Mutations in an antibody Fv modelled against a Sporocytophaga DUF1508 protein

Target, a DUF1508 domain-containing protein from Sporocytophaga: MEFIPKFQITFNNQFNYRLKSTTGKVILSGQGYISQEACRKGIEQVKASAPYDSRYERKNSLNNNQYYFILRSANGDSLGRSEMYYSHEAREEAIDEVSRTAPFSMVEQYADFIF

Starting Fv, heavy (HC) and light (LC) variable domains: VH: QVQLVQSGAEVKKPGSSVKVSCKASGYTFTSYFMHWVRQAPGQGLEWIGYIIPGNGYTEYNQKFKDKATITADESTNTAYMELSSLRSEDTAVYYCARGDRALDYWGQGTLVTVSS VL: DIQMTQSPSTLSASVGDRVTITCSASSSLKSVHWYQQKPGKAPKLLIYTTDKLESGVPARFSGSGSGTEFTLTISSLQPDDFATYYCHQTSYSPETFGQGTKVEVK

In silico complex, binder last:
Amino acid sequence: MEFIPKFQITFNNQFNYRLKSTTGKVILSGQGYISQEACRKGIEQVKASAPYDSRYERKNSLNNNQYYFILRSANGDSLGRSEMYYSHEAREEAIDEVSRTAPFSMVEQYADFIF
Amino acid sequence: QVQLVQSGAEVKKPGSSVKVSCKASGYTFTSYFMHWVRQAPGQGLEWIGYIIPGNGYTEYNQKFKDKATITADESTNTAYMELSSLRSEDTAVYYCARGDRALDYWGQGTLVTVSS
Amino acid sequence: DIQMTQSPSTLSASVGDRVTITCSASSSLKSVHWYQQKPGKAPKLLIYTTDKLESGVPARFSGSGSGTEFTLTISSLQPDDFATYYCHQTSYSPETFGQGTKVEVK
């Protein structure tokens, strides 16, 4: 069963986004926004940066050989962060998927659930 | 079958503008970047920028930010590049090219000649 | 901007020769792409992502490299291979090409 890649906007004290892959996994998450409009602008910045490998900061967790990345804007601002991965290869696969899919992913309409 | 067909050659005077078209067929227009690349006579390739046709986002080489304007029309599967304030050094062949990771299909090129 | 420097700028070779073209980048790159261009024609993609052969491209073409140094190799040059070759990086914006390497008849 395949999923359509998409940005899903959620609210929990702040607006946030999650980029979901064709497998339904979350491959990039935002860092919180004060409004839905700010969150949507953050998604636009993700789409702009995603194609460029130089905008992915590769990081390791100090204590347990876990790998993750931060996607940054041209100005160096943090746009989003990945899940934790247990191998260098899994992180790089996720970077590749963000790079290929984010620019063309739809933004799912934010449901009018509780604010 | 992927095909990119560009508008014909143009001869322009300095100070004028030109709009080059690139009509795409054989694939989903909104699923790929559309790039513009130029090649001055006897010279190498120079990246101008791209558009994401589905949402209109553009990325430009800063060198061309005030020279080129890239647009797309989803209803006709056509990308455009407008060059303004033309000068003799803008004389070149201008290519559109489809992008995913690399530029896998190219238009035939449009020669723009700027002379008085 | 990332400077891509190809070496040599011009290469004289005979049919059957092994040809190697190098591309040096001013910063480390994830990968490069390679294009062939003949006079009066648009460039044609040969190799993408450093070492992946584009569909329909003969197996005599190959690519390798990492970091700042990348190569395109033609294992046995054929008459159809006399052309100009460009490397291309997409790790940084703006995207940049090498200055080209002309492979010509010796």

The site comprised a mostly helical stretch from Glu44 to Arg55, with Pro51 and Tyr52 in a loop, the strand residue Arg58, and helical residues between Glu92 and Phe104. Numbering is sequential along each chain, and residues without an HC or LC label belong to the target. All structures and mutational effects came from computation, and none was measured. Each step was compared with the reference, the best design up to that point.

Step 1. LC K30L and LC S93D were introduced together. LC Lys30 had lain against Asp53, near Arg58, and formed a salt bridge with Glu92, while LC Ser93 had packed on Tyr52. Predicted binding was much weaker, and the complex could not be modelled reliably. Leucine cannot form the salt bridge, and aspartate may have been unwelcome beside an aromatic ring, but the two effects could not be separated.

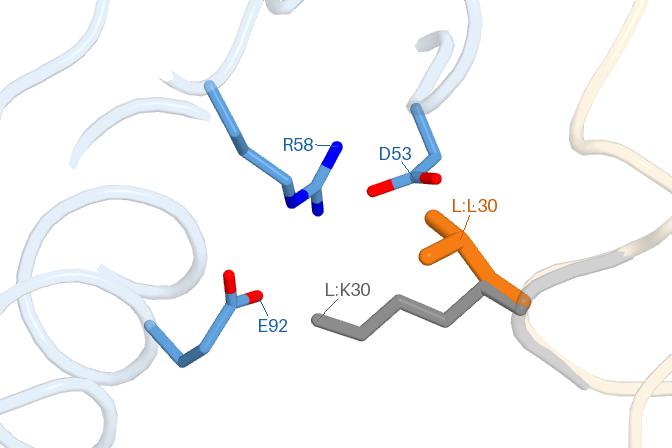
LC K30L near Asp53, Arg58 and Glu92, overlaid on the earlier pose, with the old side chain gray, the new one orange and target residues blue. Dashes in these pictures mark polar contacts in a single prediction; the discussion ignores those that don't recur across predictions.

Step 2. HC F33G removed a ring that had rested on Pro51, Pro103 and Phe104, and LC S93E replaced the serine beside Tyr52. The pair greatly weakened predicted binding and left no dependable pose. Glycine offers nothing to cover that hydrophobic patch, although the larger, charged residue at LC 93 could also have been responsible.

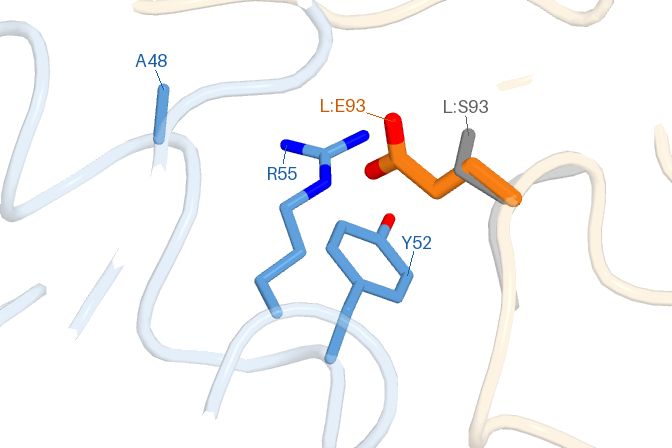
LC S93E near Ala48, Tyr52 and Arg55, overlaid on the earlier pose.

Step 3. LC K30R alone exchanged the lysine touching Asp53 and Glu92 for another cation. Binding was predicted to be weaker. The arginine formed salt bridges with both acidic residues and remained near Arg58. These contacts did not explain the loss, though the bulkier guanidinium group may have fitted less well beside a like charge.

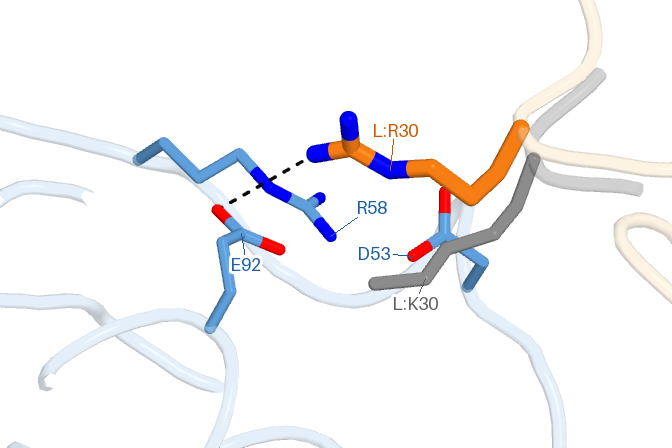
LC K30R with Asp53, Arg58 and Glu92.

Step 4. HC Y57F removed the hydroxyl from a CDR-H2 tyrosine that had packed on Ala48. Predicted binding was essentially unchanged, and the reference was retained. Phenylalanine made the same contact, suggesting that the hydroxyl contributed little. Elsewhere, HC Arg101 no longer packed against Arg100.

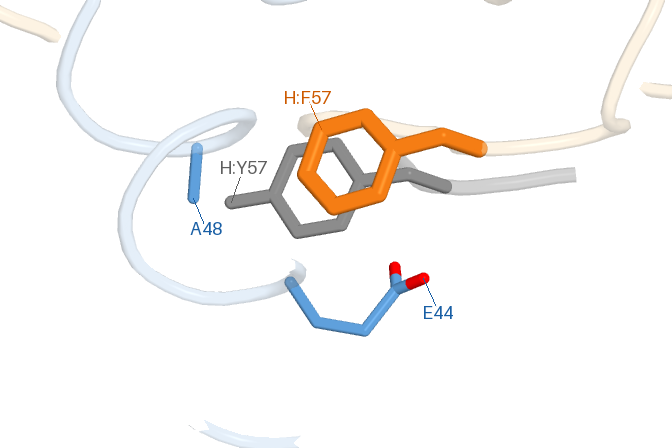
HC Y57F with Glu44 and Ala48.

Step 5. HC Y32L was paired with LC S91Q. HC Tyr32 had only grazed Phe104, whereas LC Ser91 had made backbone hydrogen bonds with Asp53 and Ser54. Much weaker binding was predicted, with no trustworthy placement of the Fv. Such bonds require a close approach of the chains, which glutamine may have obstructed, though a contribution from the leucine was not excluded.

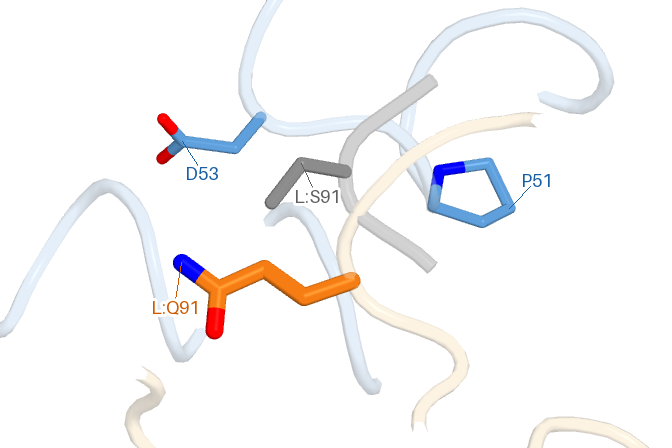
LC S91Q with Pro51 and Asp53.

Step 6. LC V32N altered a CDR-L1 residue that had no persistent contact with the target. This weakened predicted binding. The asparagine made no persistent contact either, so the interface offered no explanation. The nonpolar valine may have helped support the surrounding loops.

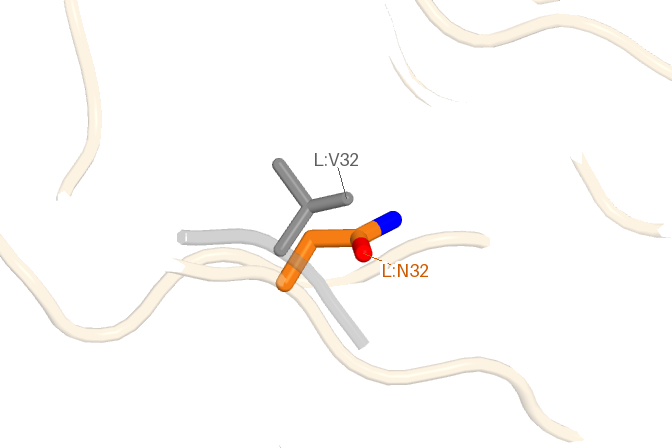
LC V32N, with no target residue close enough to be drawn.

Step 7. HC D100H and LC S31D changed two residues that had lacked steady target contacts. Predicted binding was stronger, and the variant became the reference. HC His100 packed on Phe104, while LC Asp31 stayed out of steady contact. LC Lys30 gained a salt bridge with Asp96, and HC Arg101 moved away from the like-charged Arg100. The new ring contact and reduced repulsion were plausible causes, but neither mutation was tested alone.

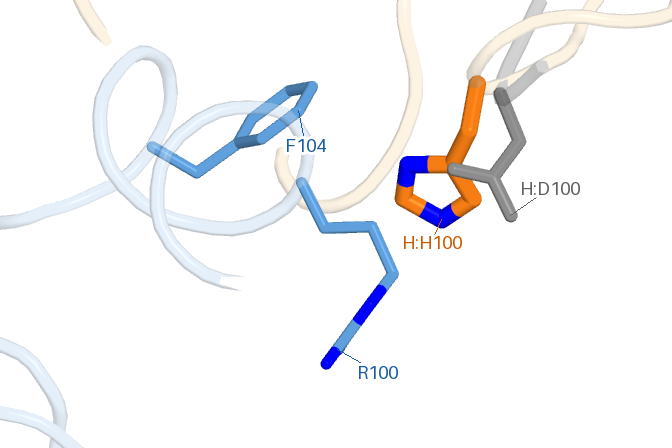
HC D100H with Arg100 and Phe104.

Step 8. HC Y57R and LC Y92P replaced tyrosines that had packed on Ala48 and Ser54, respectively. The prediction was for far weaker binding, and the pose was uncertain. Proline may have distorted the CDR-L3 backbone next to the hydrogen-bonded LC Ser91, or arginine may have been repelled by Lys47.

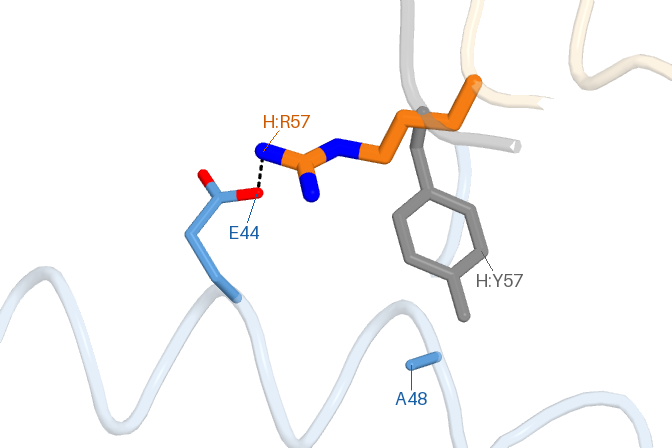
HC Y57R with Glu44 and Ala48.

Step 9. HC I52V shortened a side chain lying on Pro103 and Phe104, and LC S93I enlarged the one against Tyr52. Together they made predicted binding much weaker, with no convincing complex. Valine may have loosened the hydrophobic packing. Alternatively, LC 93 had little spare room, since aspartate, glutamate and isoleucine there had all accompanied large losses, each alongside another mutation.

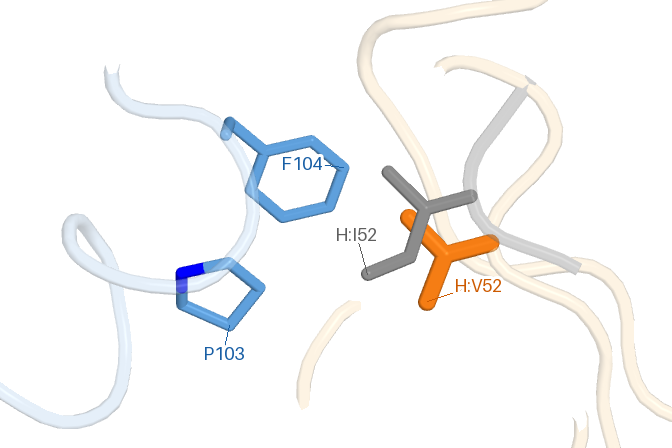
HC I52V with Pro103 and Phe104.

Step 10. HC E59R was combined with LC T90V. HC Glu59 had packed on Tyr52, and LC Thr90 had lightly touched Pro51 and Tyr52. Predicted binding became far weaker, and no reliable pose emerged. The charge reversal probably put a cation near Arg55, the glutamate's salt-bridge partner in the starting design. Loss of the threonine hydroxyl may also have mattered.

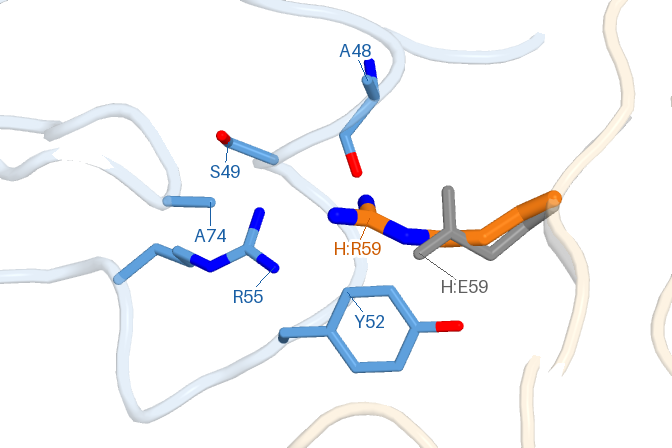
HC E59R near Ala48, Tyr52 and Arg55, overlaid on the earlier pose.

Step 11. HC Y57M replaced the ring on Ala48 with a flexible, unbranched side chain. Stronger binding was predicted, and the mutation was carried into the reference. Methionine packed against Glu44 and Lys47 instead. It probably followed the helix surface better than a rigid ring, reaching the aliphatic portions of these charged residues.

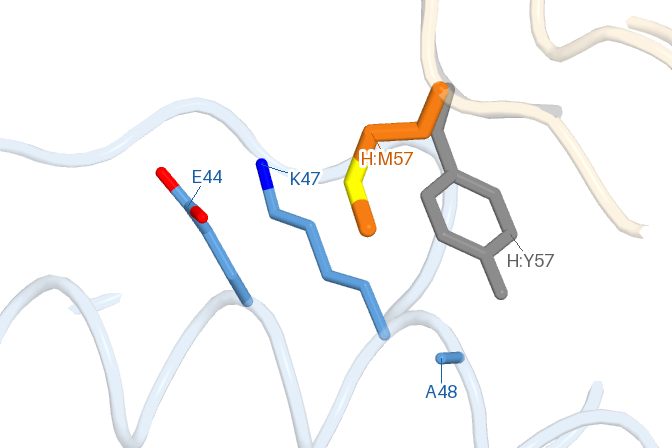
HC Y57M with Glu44, Lys47 and Ala48.

Step 12. HC Y32W enlarged the residue at the edge of Phe104, and HC M57H replaced the methionine on Glu44 and Lys47. Predicted binding stayed about level, so neither was adopted. Tryptophan remained peripheral, histidine packed on Ala48, and HC Glu59 lost its packing on Tyr52. Either histidine served about as well as methionine or the two mutations offset each other.

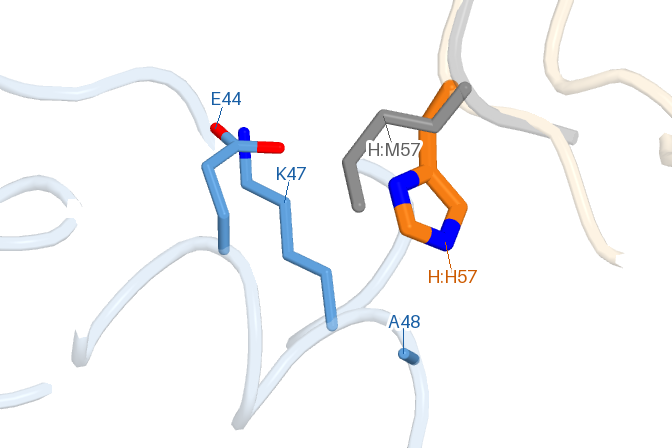
HC M57H with Glu44, Lys47 and Ala48.

Step 13. HC Y50W and LC K30Y were made together. In the reference, HC Tyr50 had skirted Ala48, Pro51 and Tyr52, and LC Lys30 had touched Asp53 and formed salt bridges with Glu92 and Asp96. The variant had weaker predicted binding. HC Trp50 packed on Ala48 and hydrogen-bonded to Tyr52, while LC Tyr30 lay on Asp53 and Arg58 without either salt bridge. HC Arg101 left Pro51 and paired with Asp53. The lost interactions may have outweighed the new ones.

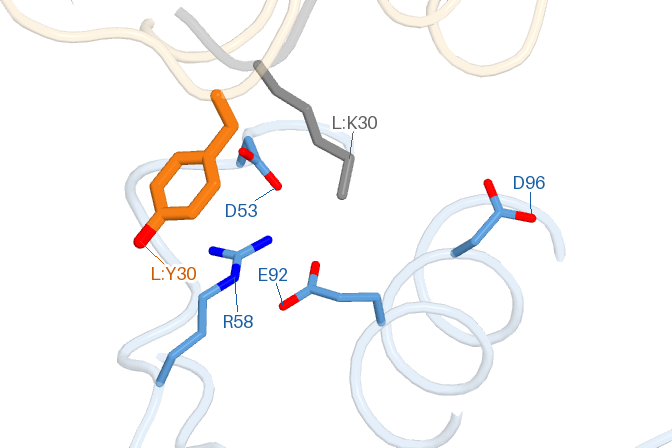
LC K30Y with Asp53, Arg58, Glu92 and Asp96.

Step 14. HC N55S shortened a residue in slight contact with Lys47 and Pro103, while HC M57Y restored tyrosine in place of the methionine on Glu44 and Lys47. No appreciable change in binding was predicted, and the reference stood. HC Ser55 hydrogen-bonded to Glu44, HC Tyr57 returned to Ala48, and HC Glu59 paired with Arg55. However, HC Phe33 lost Phe104, and HC Ile52 shifted from Pro103 and Phe104 to Ala48. Gains on one helix apparently balanced losses on the other.

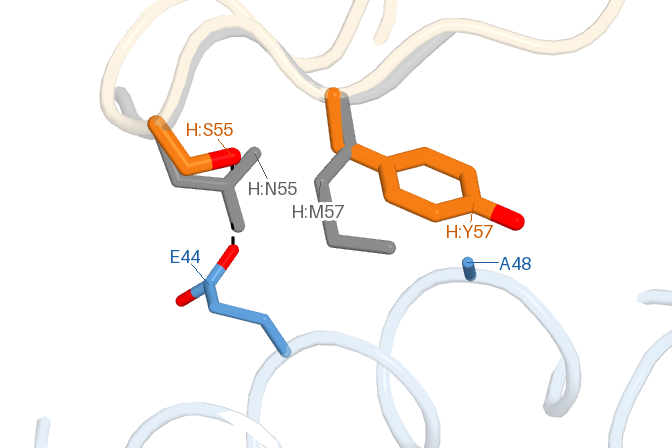
HC M57Y and HC N55S with Glu44 and Ala48, the earlier binder overlaid on the new pose.

Step 15. HC E59D shortened the acidic residue on Tyr52, and LC Y92W enlarged the ring on Ser54. The pair strengthened predicted binding, and both entered the reference. HC Asp59 kept the packing on Tyr52 and added a hydrogen bond, while LC Glu95 lost its own bond and packing there. LC Trp92 remained on Ser54, and HC Met57 extended its contact to Ala48. A better-placed carboxylate or a broader ring could each have accounted for the gain.

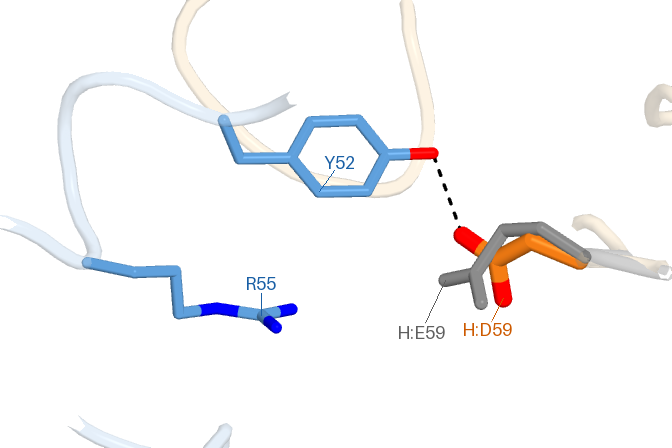
HC E59D with Tyr52 and Arg55.

Step 16. LC T90S removed a methyl group from a residue that had brushed Pro51, Tyr52 and Asp53. The effect on predicted binding was negligible, and threonine was kept. Serine still lightly touched Pro51 and Tyr52, suggesting that the methyl group mattered little.

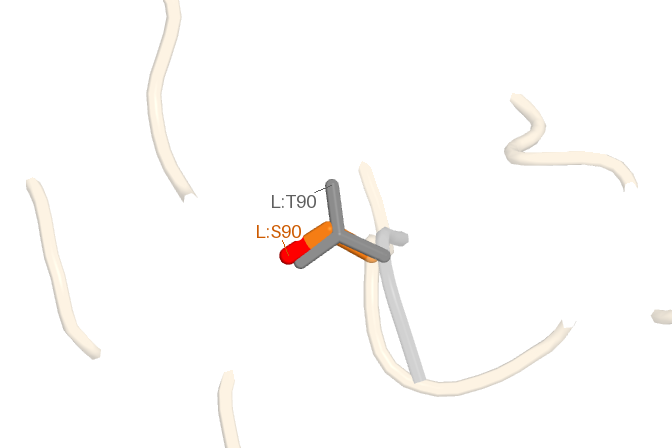
LC T90S, with no target residue close enough to be drawn.

Step 17. HC Y32R replaced the tyrosine bordering Phe104, and LC S91F replaced the serine hydrogen-bonded to Asp53 and Ser54. Binding was predicted to be much weaker. HC Arg32 stayed peripheral. LC Phe91 packed on Asp53 and Ser54 but kept hydrogen bonds only to Ser54. LC Lys30 lost its packing on Asp53, and HC His100 moved from Phe104 to Ser99. As in step 5, bulk at LC 91 may have disturbed the fit, but HC 32 had changed both times.

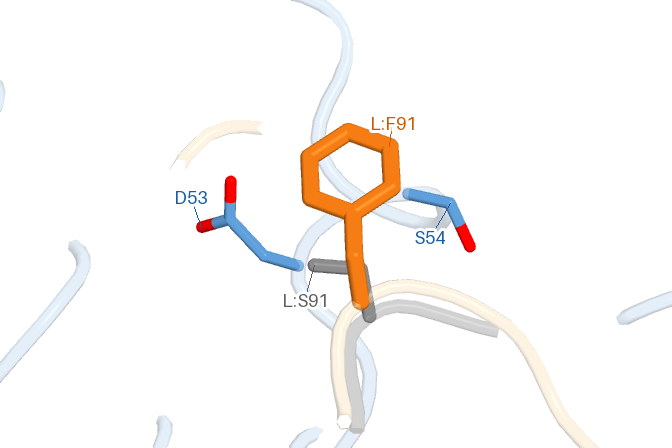
LC S91F with Asp53 and Ser54.

The best design was that of step 15, carrying HC Y57M, E59D and D100H with LC S31D and Y92W. Its interface was modelled with confidence, and its predicted binding was much stronger than that of the starting Fv.

Final sequence: VH: QVQLVQSGAEVKKPGSSVKVSCKASGYTFTSYFMHWVRQAPGQGLEWIGYIIPGNGMTDYNQKFKDKATITADESTNTAYMELSSLRSEDTAVYYCARGHRALDYWGQGTLVTVSS VL: DIQMTQSPSTLSASVGDRVTITCSASSSLKDVHWYQQKPGKAPKLLIYTTDKLESGVPARFSGSGSGTEFTLTISSLQPDDFATYYCHQTSWSPETFGQGTKVEVK

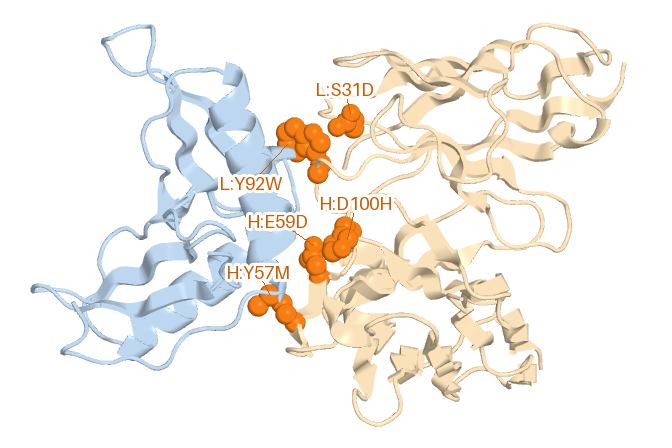
The final complex, with the target pale blue, the binder pale orange and side chains that differ from the start as orange spheres.

The predictions favored covering Pro51, Pro103 and Phe104 with rings and nonpolar side chains, supplied by HC Phe33, Ile52 and His100. HC Arg101 and Asn55 added hydrogen bonds to the backbones of Pro51 and Pro103, respectively. Along Glu44, Lys47 and Ala48, flexible methionine at HC 57 was preferred to tyrosine, the only gain traced to a single mutation. Around Tyr52 and Ser54, the favored arrangement had a short acidic residue at HC 59, a large aromatic residue at LC 92, and small serines at LC 91 and 93, with LC 91 close enough for backbone hydrogen bonds. Lysine was the preferred residue at LC 30, facing Asp53 and Glu92.

The predictions argued against arginine at LC 30 and asparagine at LC 32, each tested alone. On the less certain evidence of paired mutations, they also disfavored removing the charge at LC 30, enlarging LC 91 or 93, proline at LC 92, arginine at HC 57 or 59, and trimming HC Phe33 or Ile52.